# Recognition of endoribonuclease YbeY by a minibinder

The target, bacterial endoribonuclease YbeY: MIKECELFHMLQKISFQIICKNKKYPSEKEMKQWIKAAFPPKKSMQLNVRLVTPKEIQNLNRIYRGKNKTTDILSFPFQTPKTLKSNFKGDIVLCPTEVNFAAKKQKKNLKAHWAHLLVHGTLHLLDFEHDTVDGARKMMSHEIKILNSFGIPNPY

The starting binder, 89 residues long: MSEKIKKFEKAGPSLTIDVEKRSLTLKTKKGNEYKMGPPLSPEQAGNSKAGIEQVIKIAKSLPPEDKKEVLEFLKELLKEKVLSSEENS

The site spans a helical patch of the target (E56, L60, I63, Y64), a sheet surface (Q17, N48, R50, F76, D91) and a long loop from F78 to F88. The binder lays its fourth strand along that loop, pairing the backbone of its K35 with target Q79, while its first helix meets target F78 and F88.

All structures here are predicted, and the binding outcomes are computed from them rather than measured. Each trial alters the best design so far, called the baseline. Changes always refer to binder residues.

## The fourth strand and nearby loops

Trial 1 sets P39I against the baseline, and predicted binding is a tie. Proline's backbone hydrogen bond to target R50 gives way to isoleucine packing against target F88. The exchange appears roughly even, and P39 stays.

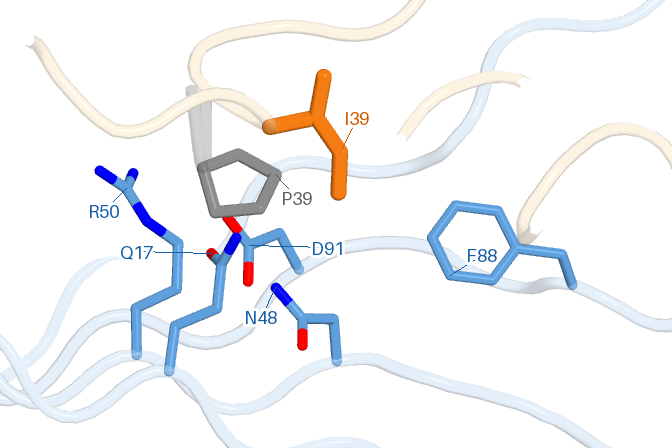
P39I, with the old side chain gray, the new one orange, and target Q17, N48, R50, F88 and D91 blue. Each close-up shows one of several predicted models, with close polar atoms joined by dashes; the text counts only contacts that most of the models share.

In trial 2, the effect of P38L on predicted binding is negative. Binder P38 nestles against target L60, Y64 and F76, whereas the leucine variant cannot be placed reliably. Since leucine is also hydrophobic, proline's compact shape or rigid backbone probably matters.

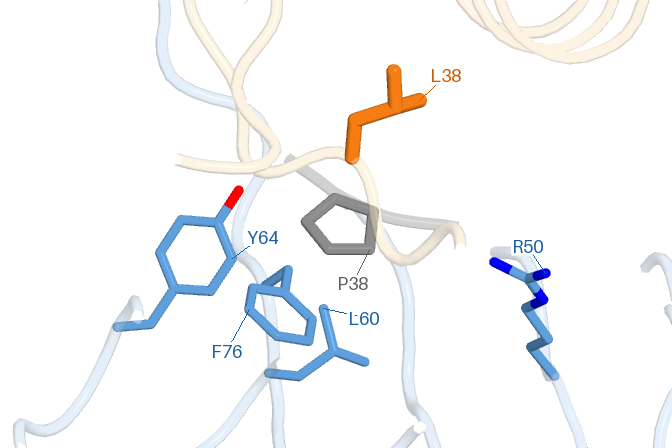
P38L beside target R50, L60, Y64 and F76.

In the N32Q variant of trial 3, recognition of the target is predicted to be poorer. Asparagine rests against target P81. Glutamine carries the same amide one carbon farther out, possibly too far, but the variant's pose is too uncertain to tell.

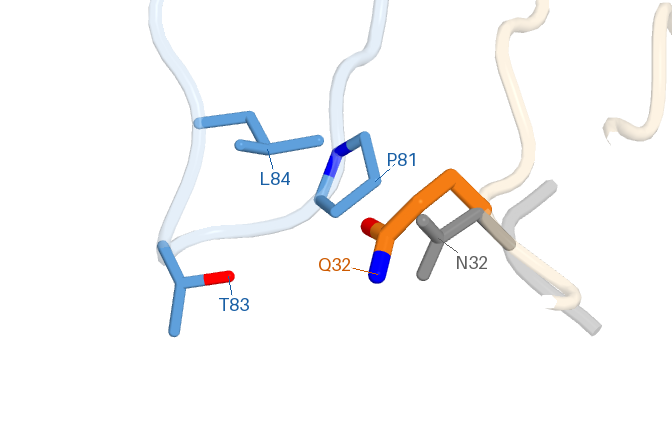
N32Q near target P81, T83 and L84.

Trial 4 compares P38K with the baseline, which holds a large predicted advantage. No dependable pose emerges. A flexible, charged lysine is presumably a poor substitute for proline against the nonpolar surfaces of target L60, Y64 and F76.

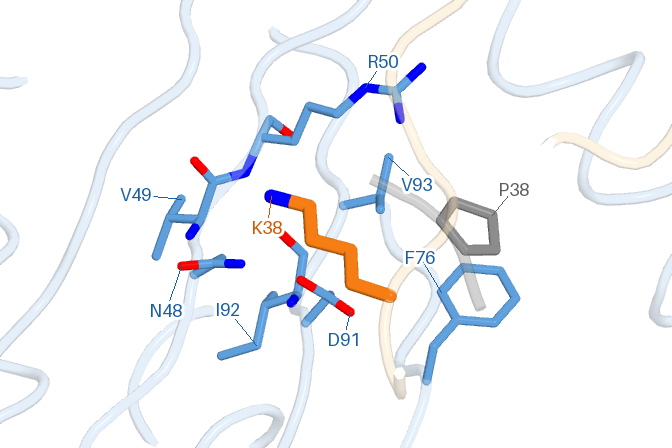
P38K laid onto the earlier design's pose, near target R50, F76, D91 and V93.

The computed effect of N32Y/E33K on binding, in trial 5, is negative. In the baseline, binder N32 touches target P81, and binder E33 only grazes target Q79 to P81. The variant's placement is uncertain, and the added bulk cannot be separated from the charge reversal.

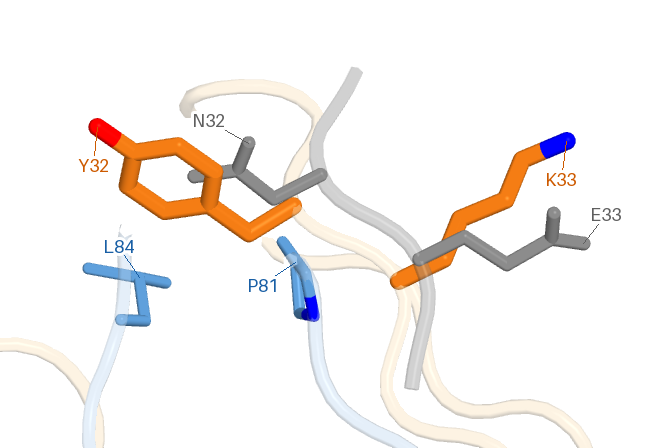
N32Y/E33K with target P81 and L84.

With K21F/E65K, in trial 6, modelled recognition is far poorer. Binder K21 originally lies against target I63 and bonds through its backbone to target Y64, while binder E65 meets target L84. Without a credible new pose, either change could be responsible. The starting design remains the baseline.

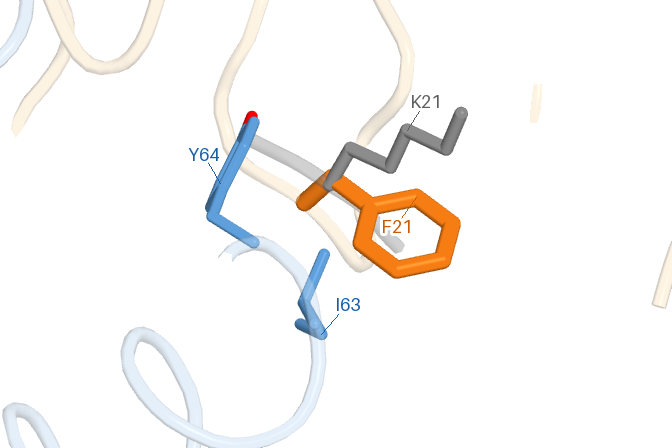
K21F beside target I63 and Y64.

## The polar sheet surface and its borders

Trial 7 weighs P39T against the baseline, and the predicted advantage goes to the variant. Threonine trades the backbone bond to target R50 for a hydrogen bond to target D91. Its hydroxyl suits a carboxylate, which may explain a gain that the similarly branched isoleucine does not deliver. Although binder L40 loses its bond to target R50, and binder I58 leaves target F78, P39T is carried forward.

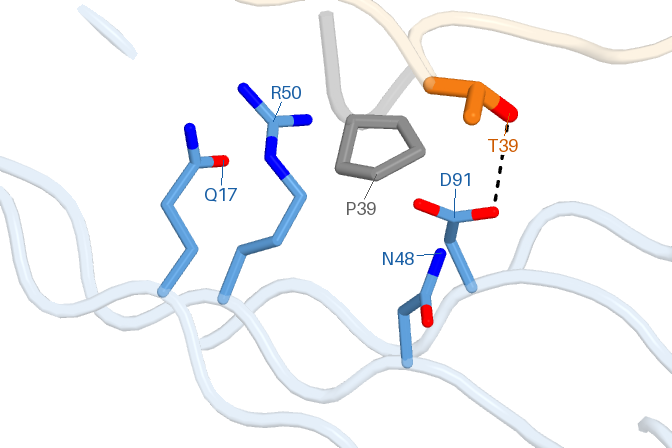
P39T among target Q17, N48, R50 and D91.

In trial 8, I58E has a strongly negative effect on predicted binding. Isoleucine sits against target F88, and the glutamate variant has no well-defined position. The likely cost is putting a charge where an aromatic ring favors a nonpolar partner.

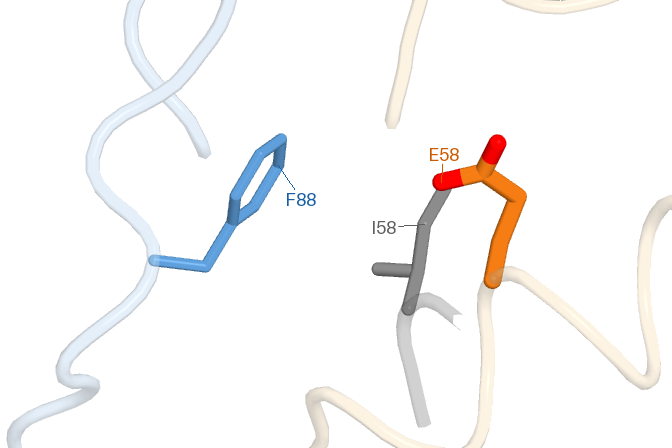
I58E next to target F88.

In the R22F variant of trial 9, predicted recognition is essentially intact. Arginine forms a salt bridge with target E56 but lies near the like charge of target R50. Phenylalanine gives up both and leans on target L60. Gains and losses seem to balance, and the change is not kept.

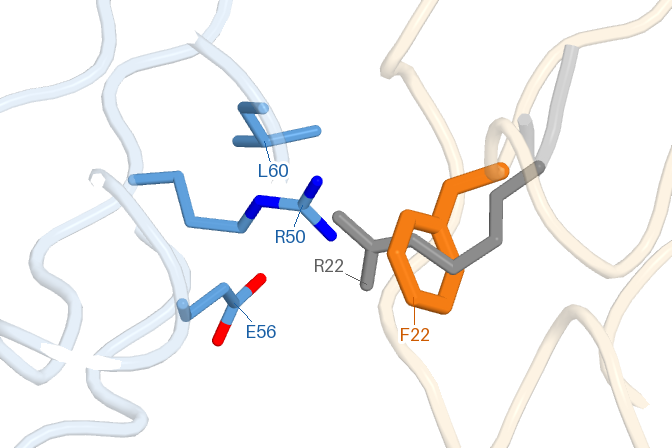
R22F with target R50, E56 and L60.

Trial 10 sets R22Q/Q54R against the baseline, with a large predicted advantage to the variant. Binder Q22 replaces the salt bridge to target E56 with a hydrogen bond and removes the positive charge near target R50. Position 54, previously without a steady contact, now packs against target N48 and forms a salt bridge with target D91. Binder S41, P42 and Q44 also gain contacts. Both changes plausibly improve the match of charges, though neither is tested alone, and both enter the baseline.

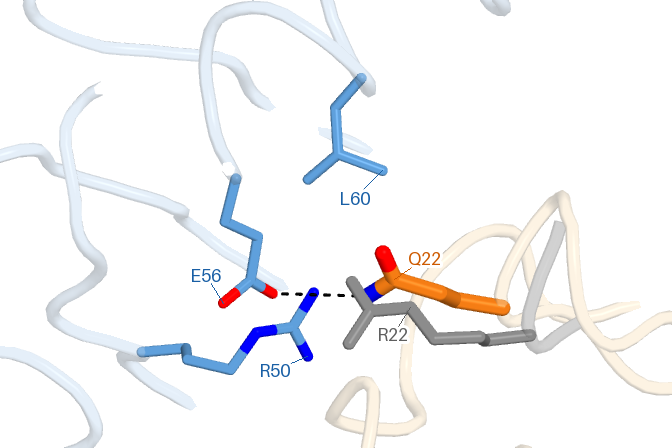
R22Q with target R50, E56 and L60.

The effect of L40D/S61M, in trial 11, is computed to be strongly negative for binding. Position 40 only skims the target as either residue. Methionine at 61 lies against target N87 and F88 and keeps the backbone bond to target S86, but loses serine's hydrogen bond to target Q46. The bonds from binder Q22 to target E56 and binder T39 to target D91 also disappear. These polar losses may explain the result, without singling out either change.

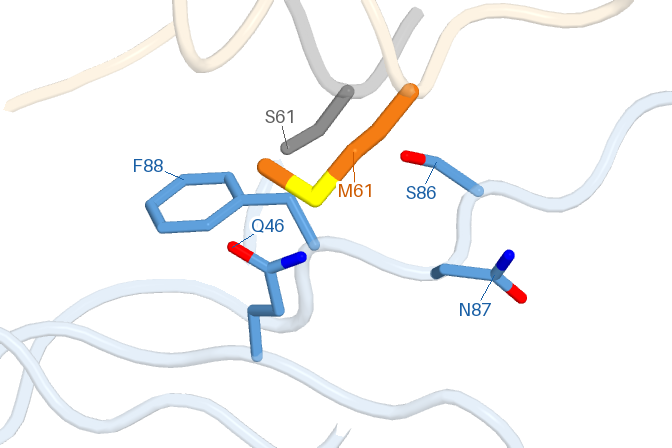
S61M among target Q46, S86, N87 and F88.

## The helical patch and the supporting scaffold

In the P13L/V55A variant of trial 12, recognition is predicted to be better. Neither position holds a steady target contact before or after. Binder I58 regains target F78, while binder P38 loses a backbone bond to target R50, suggesting an indirect adjustment of the fold. Both changes are kept.

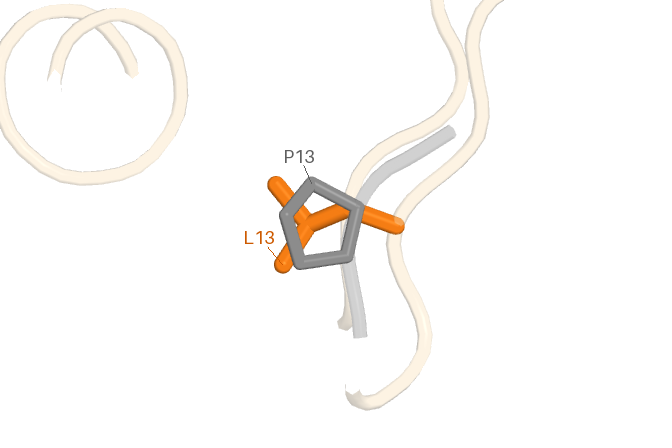
P13L, with no target residue close enough to draw.

Trial 13 compares P38Y/G46A with the baseline, and predicted binding heavily favors the baseline. Binder G46 has no steady contact, and the variant cannot be positioned with confidence. Tyrosine may be too bulky for proline's place against target L60, Y64 and F76, although alanine could also strain the loop.

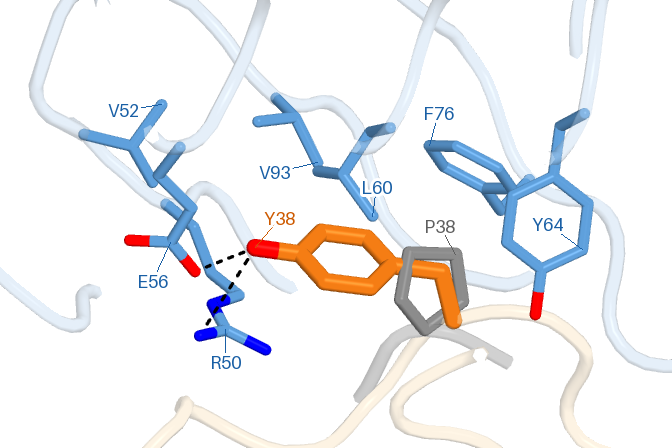
P38Y near target R50, L60, Y64 and F76.

In trial 14, the effect of Q22M on modelled binding is strongly negative. The hydrogen bond to target E56 is replaced by packing against target L60, and binder E65 parts from target L84. Losing the polar partner may matter in this baseline, but R22F makes a similar trade in an earlier one and ties, so the contacts explain this only partly.

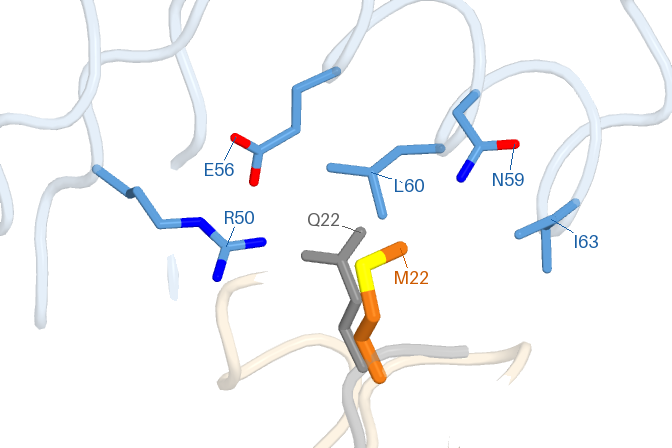
Q22M beside target R50, E56, N59, L60 and I63.

With G51N, in trial 15, predicted recognition improves. Neither glycine nor asparagine steadily touches the target. Binder K21 gains packing against target I63, but the contacts offer no direct explanation. G51N joins the baseline.

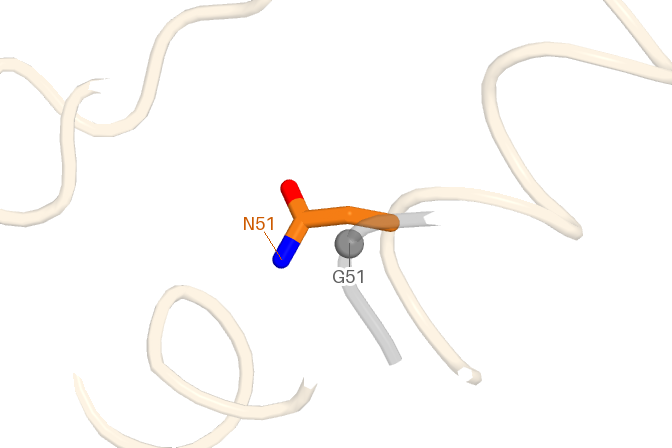
G51N, with no target residue within drawing range.

## The binder's contact loops

Trial 16 weighs E33V/P38K against the baseline, which has a large predicted advantage. Binder E33 is only a glancing contact, whereas binder P38 occupies the hydrophobic patch. The variant has no trustworthy pose, and since P38K fares similarly alone, the lysine is probably cause enough.

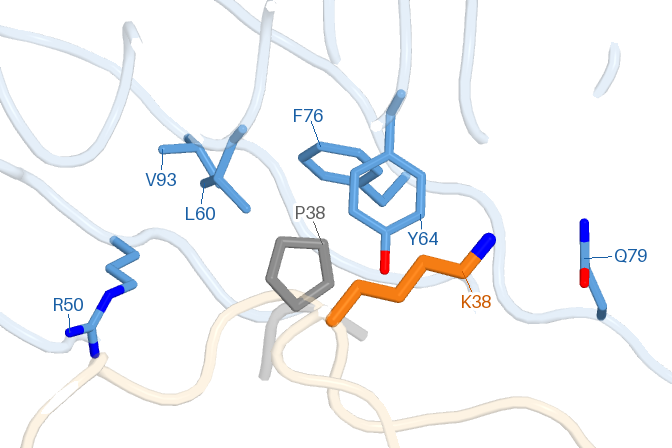
P38K near target R50, L60, Y64 and F76.

The effect of S41I on predicted binding, in trial 17, is strongly negative. Both residues touch target I19, but binder T39 loses its bond to target D91 and binder P42 leaves target E56. The larger, branched side chain may push its loop out of position.

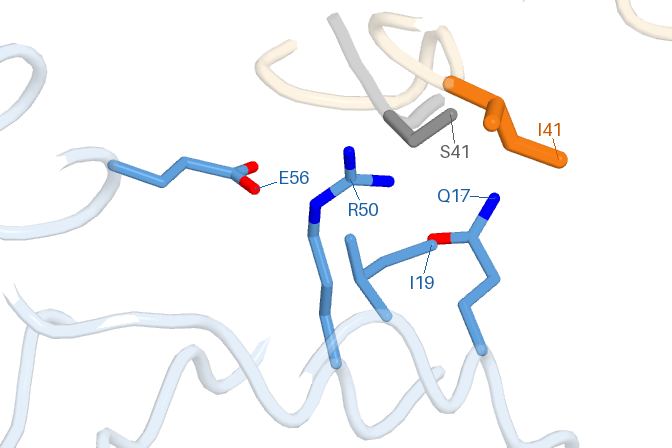
S41I among target Q17, I19, R50 and E56.

In the E20M/L62K variant of trial 18, computed recognition is far poorer. Binder E20 merely brushes target N59 and I63, while binder L62 rests on target F78. The new pose is unreliable. A charge at that hydrophobic contact is a plausible cause, but the two changes are not separated.

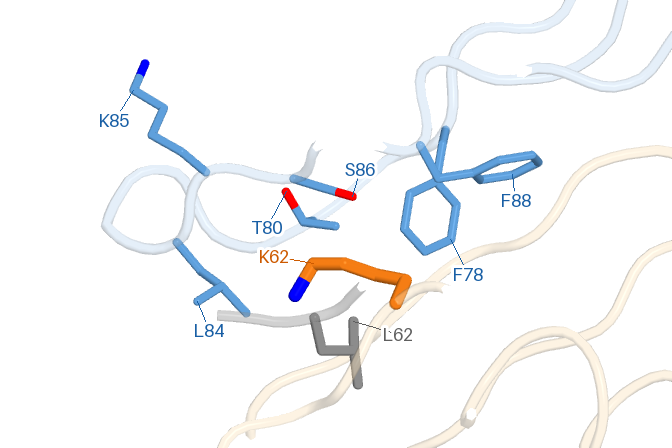
L62K beside target F78, T80, L84 and F88.

## The interface as a whole

The best design comes from trial 15. It carries P13L/R22Q/P39T/G51N/Q54R/V55A, has a confidently modelled interface, and is predicted to bind far better than the starting design.

Its sequence: MSEKIKKFEKAGLSLTIDVEKQSLTLKTKKGNEYKMGPTLSPEQAGNSKANIERAIKIAKSLPPEDKKEVLEFLKELLKEKVLSSEENS

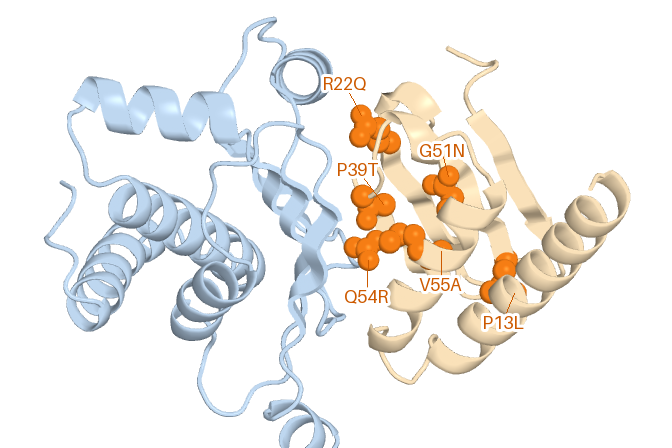
The final complex, with the target pale blue, the binder pale orange and side chains that differ from the start as orange spheres.

The predictions favor a binder that covers the target's two hydrophobic areas closely. Compact proline at binder position 38 suits target L60, Y64 and F76. Binder Y34, M36, I58 and L62 supply aromatic and aliphatic surfaces around target F78 and F88, beside the backbone pairing of binder K35 with target Q79.

Around these areas, the favored partners are polar: threonine at 39 and arginine at 54 for target D91, neutral glutamine at 22 for target E56, and serine at 61 for target Q46. Short side chains are preferred at binder positions 32 and 41, and scaffold changes away from the target can help indirectly. The predictions argue against replacing binder P38, placing charges against target F78 or F88, and crowding the loop that presents binder T39 to target D91.